# Fitting a minibinder to a DinB family protein

The site on this DinB family protein posed a problem of mixed chemistry. Aromatic and aliphatic side chains lay among histidines, arginines and aspartates, so a binder had to cover greasy surface without stranding polar groups away from water.

Target sequence: MLSTRLFRELYHHMEWADAEVWRAISQTAEAEGDQALHDKLYHTHATQRVFLQLWSGESIDRYDPSRFSSLKEIYEWVQSYHDNATQFLSSLNDADLDNPLLIPWSRMFERALGKPPEPTTLGETLFQVANHTTYHRGQINSRLRELGGEPPLVDYIAWIWGGRPEPVWKSY

The starting minibinder, 68 residues in three helices: MSVREIKKEMYRIAEETFGDDMSDEVDNALTFMVIFVDDDSEKNLEEAEYYLEEVLRLKREYLRKNGR

Computed backbone of the complex, before any changes:
Amino acid sequence: MLSTRLFRELYHHMEWADAEVWRAISQTAEAEGDQALHDKLYHTHATQRVFLQLWSGESIDRYDPSRFSSLKEIYEWVQSYHDNATQFLSSLNDADLDNPLLIPWSRMFERALGKPPEPTTLGETLFQVANHTTYHRGQINSRLRELGGEPPLVDYIAWIWGGRPEPVWKSY
Amino acid sequence: MSVREIKKEMYRIAEETFGDDMSDEVDNALTFMVIFVDDDSEKNLEEAEYYLEEVLRLKREYLRKNGR
Repeated sequence: MLSTRLFRELYHHMEWADAEVWRAISQTAEAEGDQALHDKLYHTHATQRVFLQLWSGESIDRYDPSRFSSLKEIYEWVQSYHDNATQFLSSLNDADLDNPLLIPWSRMFERALGKPPEPTTLGETLFQVANHTTYHRGQINSRLRELGGEPPLVDYIAWIWGGRPEPVWKSY
Repeated sequence: MSVREIKKEMYRIAEETFGDDMSDEVDNALTFMVIFVDDDSEKNLEEAEYYLEEVLRLKREYLRKNGR
């Protein structure tokens, strides 16, 4: 049974892990010029933002390849996401997690499936964002190492063992 | 064309052709590309090419309606 307490924990970890990875990015000289890293960071955080906008009933940001001229701009965008996501989660009750959620772009996936997509709930999409971010953070860390950076240990269990440290968002 | 190049072309067409007059169909295609089509796998390249052609079709229809 999913609960808002569990999701607040998952998202608290996600923020800490994102902050730790971004610190390593800021310390990696080759990161700024790397298009592959830029694209993966934009994709990962755009997905976070789009779902938050959907949950909040806001207009969905369109893809805009010129939106960010630097990793610093993406970094600041990520910080604002986590602040807003924390606020959104604080407003939820456990019963809200079972609410159906219509995803406007899900019909585009129908072609690949050969059938209409099955319905989803708010809680399922909350989990999707955390799970999706973890998947791509692994790819980001792999690329960071290829660029000579030092990816941090950001496993969920390591966060718990460390006492659930607060995320640290230093100046980029 | 790579998936990255196709996404940029879709964005360029959407902004230059439709601007604020953009339909939900075009808008949802752009969102889908951001969320689900994220590497140059053969499957993703096929999906990206399909949606680029759909945006081009919608561009042709839009321009025809506006006397072009």

All structures and all shifts in binding described here came from computation, not measurement. Each candidate was made from the working design, the best one up to that point. Target residues are labelled as such, and all others belong to the binder.

## Helix 3 and the loop before it

The first candidate put leucine in place of Tyr51, and predicted binding went up. The helix 3 tyrosine had rested against target Met108 and hydrogen-bonded to its backbone, whereas leucine only grazed it. Meanwhile, Phe32 took over from Phe36 against target Trp105, so the smaller residue may have let the neighbouring rings settle better. Leucine was carried forward.

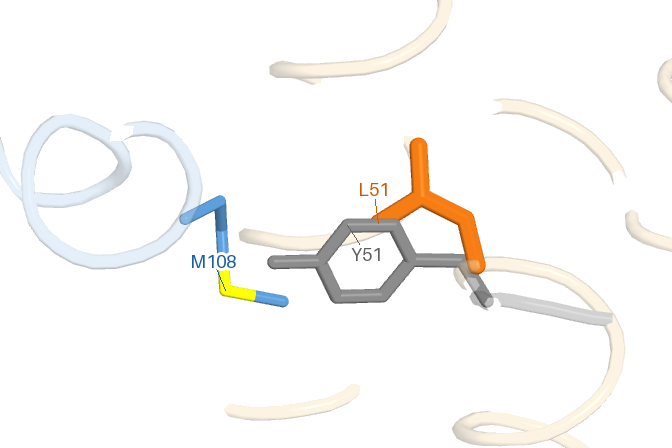
Leucine in place of Tyr51 beside target Met108, with the old side chain gray, the new one orange and the target blue. The close-ups each come from a single predicted structure, whose polar contacts are dashed; only those that persist from model to model count as bonds in the text.

Lysine in place of Glu15, phenylalanine in place of Asp38, arginine in place of Glu46 and glutamate in place of Tyr50 together gave poorer predicted binding. Salt bridges from Glu15 to target Arg62 and from Asp38 to target Lys40 disappeared. Phe38 lay against target His43 and His136, and Glu50 paired with target Arg111, apparently without compensating. None was kept.

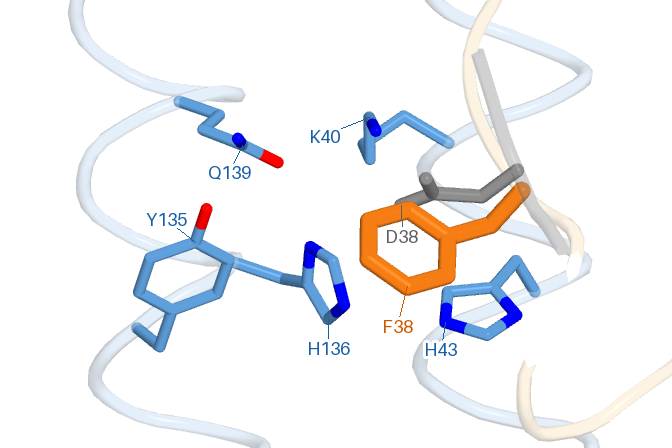
Phenylalanine in place of Asp38, near target Lys40, His43 and His136.

## Helix 2 and its flanks

Aspartate in place of Glu25, with isoleucine in place of Thr31, improved modelled binding. Glu25 had only brushed target Met108, but Asp25 formed a salt bridge with target Arg107. Isoleucine kept threonine's contact with target Trp105 and also reached target Ile60 and Arg62. Either the charge pair or the added nonpolar surface could have helped, and both changes entered the working design.

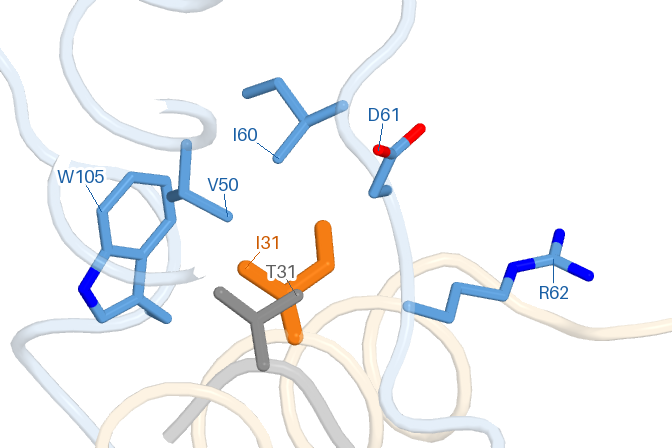
Isoleucine in place of Thr31, among target Ile60, Arg62 and Trp105.

With histidine in place of Phe32 and tyrosine in place of Leu51, computed binding went down. Tyrosine regained its hydrogen bond to the backbone of target Met108, but positions 32 and 35 both lost touch with target Trp105. Polar histidine probably suited this greasy patch less, although undoing the earlier leucine change could also explain the decline. The working design stood.

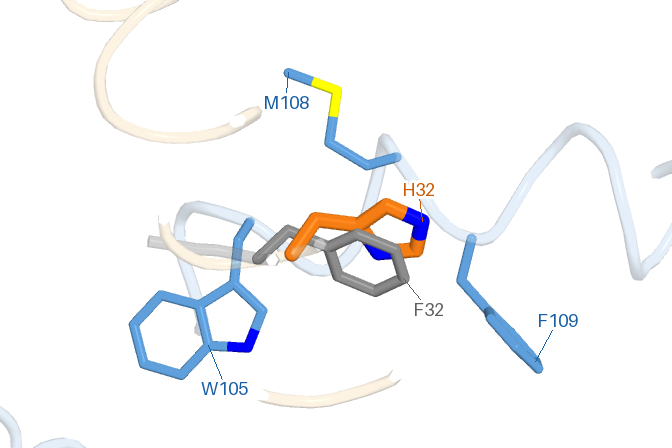
Histidine in place of Phe32, facing target Trp105, Met108 and Phe109.

For threonine in place of Arg4, threonine in place of Asp25, serine in place of Leu30 and arginine in place of Lys43, the prediction was far poorer binding. Salt bridges to target Asp39 and Arg107 were lost, though Thr4 hydrogen-bonded to the former. Ser30 gave up leucine's hold on target Arg62 and Tyr63, while position 43 had no lasting contact either way. The set was dropped.

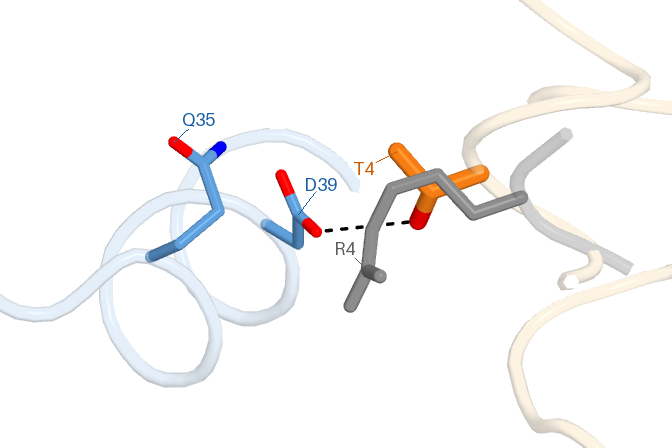
Threonine in place of Arg4, beside target Gln35 and Asp39.

Asparagine in place of Tyr11, tryptophan in place of Leu30, phenylalanine in place of Ile35 and alanine in place of Tyr50 sharply reduced predicted binding and were discarded. The binder could not be placed reliably, leaving its new contacts unknown. Removing the tyrosines that had covered target Tyr63 to Pro65 and target Arg111 may have hurt, as may crowding helix 2 with large rings.

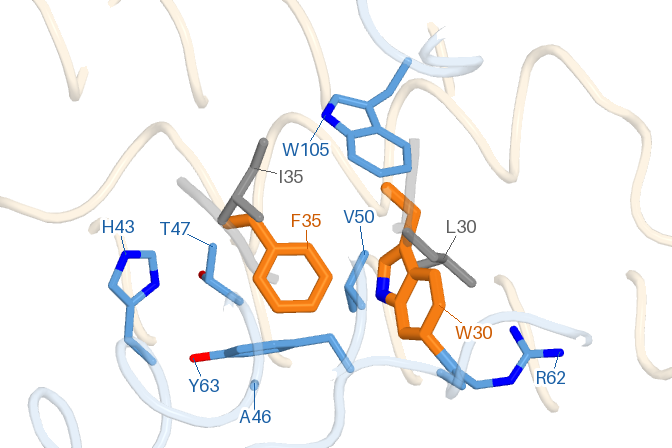
Phenylalanine in place of Ile35 and tryptophan in place of Leu30, with target Thr47, Arg62, Tyr63 and Trp105.

When a candidate carried tyrosine in place of Ile35 and serine in place of Phe36, expected binding fell steeply. Again no trustworthy arrangement emerged. Ile35 had nestled against target Thr47 and Trp105, while Phe36 had scarcely reached target His43. A ring at 35 may have been too bulky, but that change was never tried alone. Neither was retained.

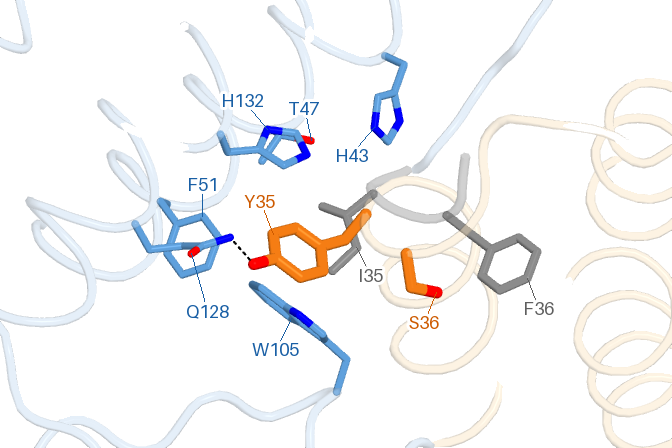
Tyrosine in place of Ile35 and serine in place of Phe36, near target His43, Thr47 and Trp105.

Modelling leucine in place of Ile31 with arginine in place of Glu47 suggested much poorer binding, and both were set aside. Leucine still met target Ile60 and Trp105, but exchanged target Arg62 for target Val50. On helix 3, the charge reversal removed a salt bridge to target Arg111. Altered packing and charge repulsion were both plausible causes.

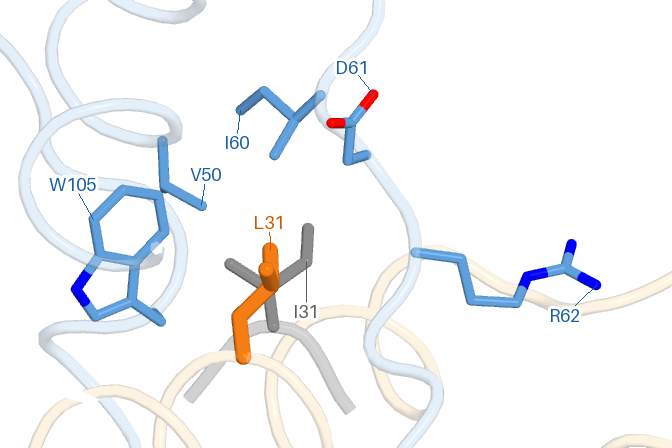
Leucine in place of Ile31, among target Val50, Ile60, Arg62 and Trp105.

Lysine in place of Asp27 and aspartate in place of Asn28 improved predicted binding. The local contacts did not explain this: Lys27 replaced a salt bridge with a like charge near target Arg62, and Asp28 stayed against target Pro104 and Trp105 without asparagine's hydrogen bond. However, Glu15 and the backbone of Gly19 now engaged target Arg62, perhaps serving it better. Both changes were carried forward.

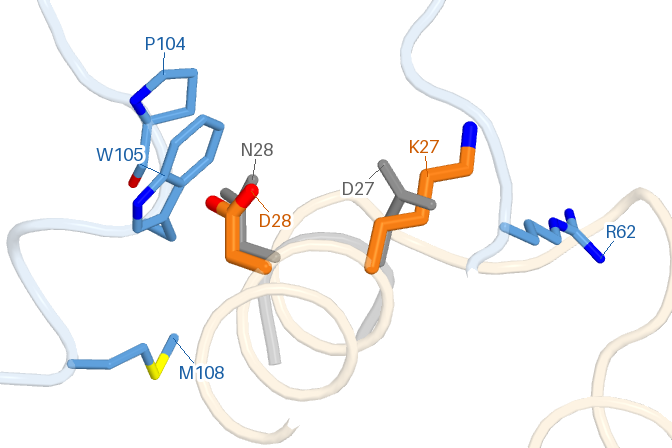
Aspartate in place of Asn28 and lysine in place of Asp27, with target Arg62, Pro104 and Trp105.

With methionine in place of Ile31 and threonine in place of Asp38, computed binding dropped greatly, and the working design stayed. The complex was too uncertain to read. Flexible methionine may have fitted target Ile60 and Trp105 less snugly than isoleucine, and neutral threonine could not reproduce the salt bridge to target Lys40.

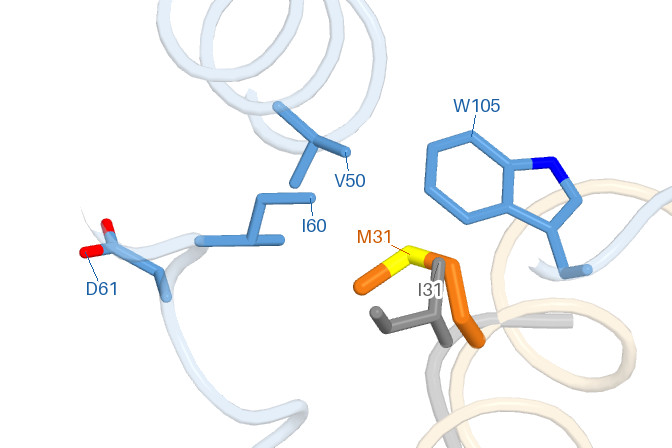
Methionine in place of Ile31, near target Val50, Ile60 and Trp105.

## Helices 1 and 2, from the target's loop to its tryptophan

The prediction for leucine in place of Glu15 and valine in place of Ala29 was essentially unchanged binding. Leucine leaned on target Arg62 where glutamate had formed a salt bridge, and Asp20 took up that pairing. Valine made fuller contact with target Met108. Gains and losses seemed to cancel, and neither change was adopted.

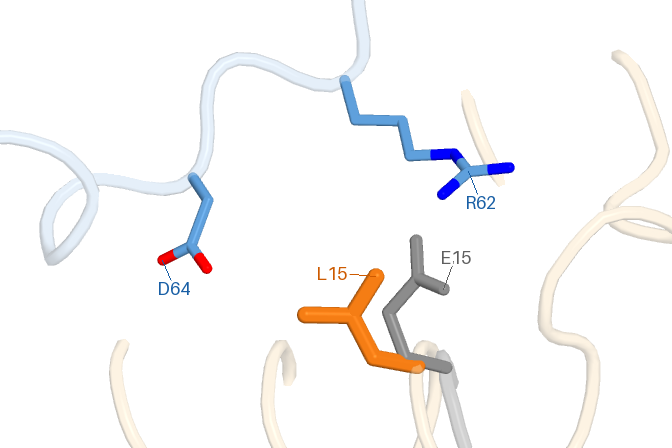
Leucine in place of Glu15, beside target Arg62 and Asp64.

Methionine in place of Lys8, on its own, reduced modelled binding and was not kept. Both side chains touched target Pro65 from helix 1. Nearby, Lys7 shifted from target Pro65 to target Tyr63, and Tyr11 gained a hydrogen bond to target Asp64. These contacts offered no clear reason for the decline.

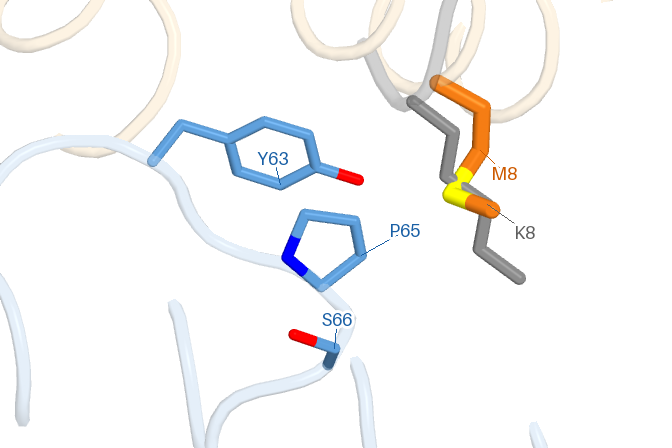
Methionine in place of Lys8, near target Tyr63, Pro65 and Ser66.

Given asparagine in place of Asp28 and histidine in place of Phe32, predicted binding went far down. Asparagine recovered its hydrogen bond to the backbone of target Pro104, but histidine again failed to reach target Trp105. Weaker aromatic packing was a likely contributor, as was the loss of a negative charge near the target's arginines. Both changes were dropped.

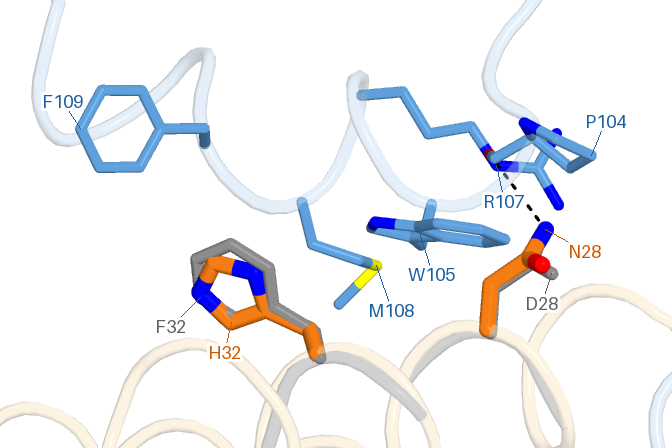
Asparagine in place of Asp28 and histidine in place of Phe32, with target Pro104, Trp105, Met108 and Phe109.

Calculations on isoleucine in place of Arg4 and tyrosine in place of Lys8 pointed to much poorer binding. Isoleucine still touched target Asp39 but could not pair with its charge, while tyrosine kept the contact with target Pro65. As with threonine earlier, removing Arg4 accompanied a large decline, though neither candidate isolated it. The working design was unchanged.

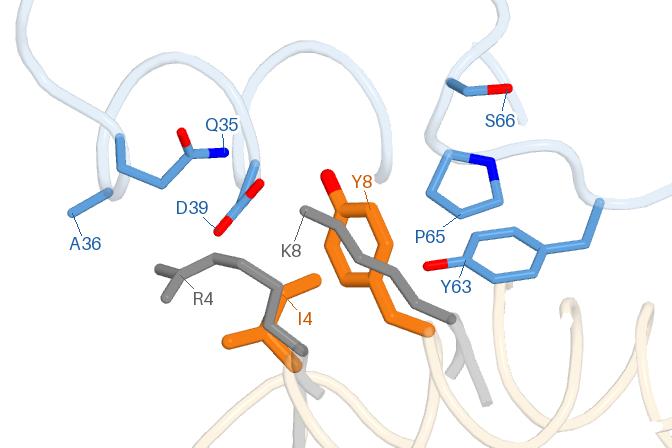
Isoleucine in place of Arg4 and tyrosine in place of Lys8, near target Gln35, Asp39 and Pro65.

Arginine in place of Tyr11, with glutamine in place of Met22, greatly reduced expected binding, and neither was kept. The tyrosine had spread across target Arg62, Asp64 and Pro65, whereas arginine engaged only the aspartate, forming a salt bridge. Glutamine lost most of methionine's contact with target Arg62. A charge pair was apparently a poor exchange for broad coverage of this loop.

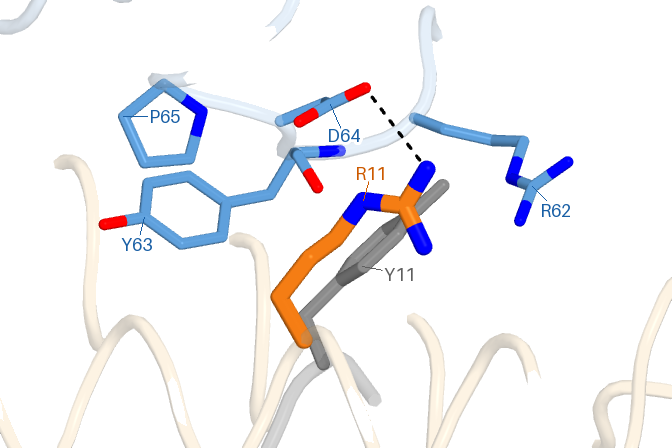
Arginine in place of Tyr11, along target Arg62, Tyr63, Asp64 and Pro65.

## Across the three helices

With isoleucine in place of Lys8 and phenylalanine in place of Tyr50, computed binding stayed about level. The new residues met target Pro65 and Arg111 respectively, just as the old ones had. This suggested that neither lysine's charge nor tyrosine's hydroxyl was essential here. The working design remained as it was.

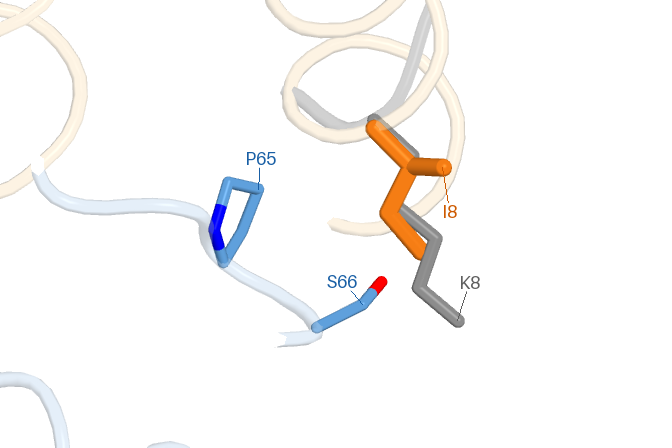
Isoleucine in place of Lys8, beside target Pro65 and Ser66.

Modelling serine in place of Asp28 and glutamine in place of Ala29 indicated poorer binding. Serine kept contact with target Trp105 but lost target Pro104, while glutamine settled against target Met108. Val34 also parted from target Tyr63. The smaller, uncharged residue at 28 may have cost more than glutamine added, and the pair was set aside.

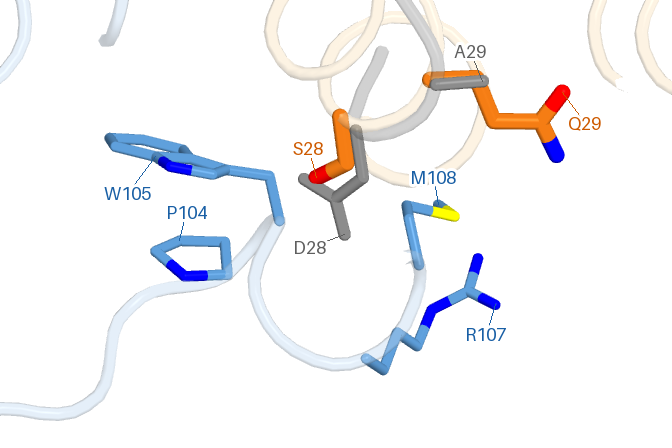
Serine in place of Asp28 and glutamine in place of Ala29, with target Pro104, Trp105 and Met108.

Valine in place of Lys8, leucine in place of Val34, valine in place of Ile35 and isoleucine in place of Glu47 improved predicted binding. Leu34 kept valine's contacts and extended to target Tyr42, Ala46 and Arg62. Ile47 traded the salt bridge with target Arg111 for nonpolar contact with target Ala112 and Leu113, while both new valines preserved their predecessors' partners. Wider hydrophobic coverage probably helped, and all four changes were carried forward.

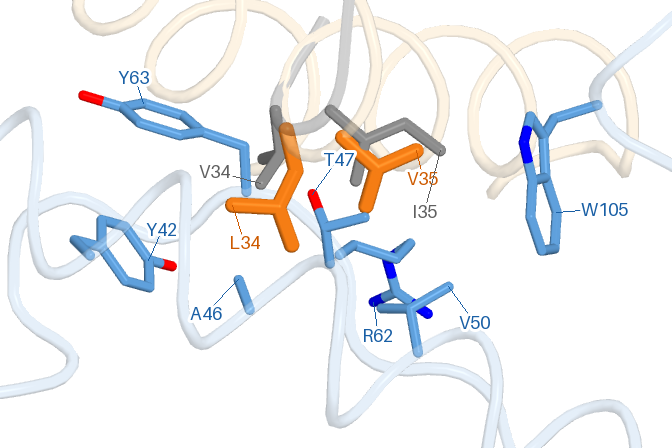
Leucine in place of Val34 and valine in place of Ile35, among target Tyr42, Ala46, Thr47, Tyr63 and Trp105.

With methionine in place of Lys7, tyrosine in place of Asp25, tryptophan in place of Asp28 and phenylalanine in place of Leu34, modelled binding went down. The rings all found surface to rest on, but both aspartates' salt bridges to target Arg107 vanished, along with Asp25's to target Arg111. Met7 lost target Tyr63, and Phe34 exchanged target Arg62 for target Pro65. Added bulk seemingly could not repay the lost charge pairs, and nothing was kept.

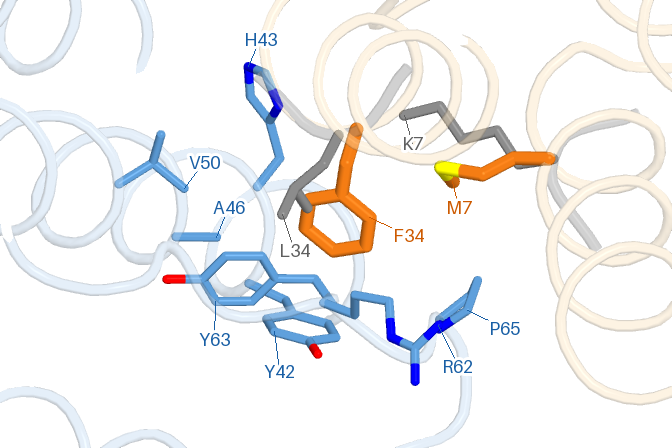
Phenylalanine in place of Leu34 and methionine in place of Lys7, near target Tyr42, Ala46, Tyr63 and Pro65.

## The whole interface

The best design overall was the working design carrying Val8, Asp25, Lys27, Asp28, Ile31, Leu34, Val35, Ile47 and Leu51. It was predicted to bind far better than the start, with a confidently modelled interface.

Its sequence: MSVREIKVEMYRIAEETFGDDMSDDVKDALIFMLVFVDDDSEKNLEIAEYLLEEVLRLKREYLRKNGR

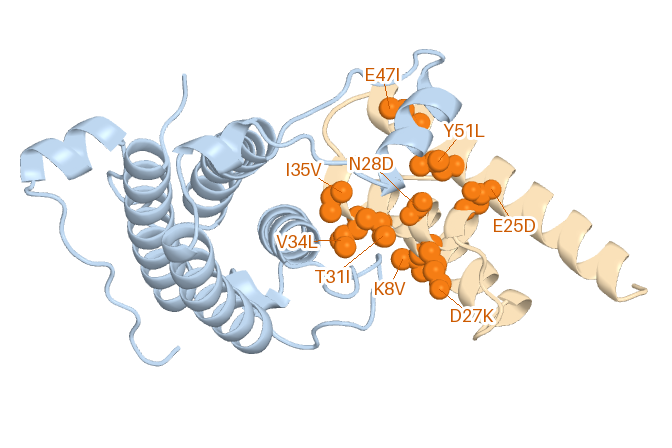
The final complex, with the target pale blue, the binder pale orange and side chains that differ from the start as orange spheres.

The predictions favored a nonpolar face on helix 2: Ile31, Phe32 and a compact branched residue at 35 around target Trp105, with Leu34 reaching target Tyr42 and Ala46. They also favored Tyr11, Met22 and Leu30 along the target's loop, and aliphatic residues at 47 and 51 on helix 3. Around this core they preferred complementary charges, with aspartates at 25 and 28 facing target Arg107, Asp38 facing target Lys40, and Arg4 beside target Asp39.

Since most changes came in groups, these preferences remained inferences. On the same footing, the predictions argued against aromatic rings at 35, histidine at 32, leucine or methionine at 31, methionine at 8, and giving up the aspartates or Tyr11.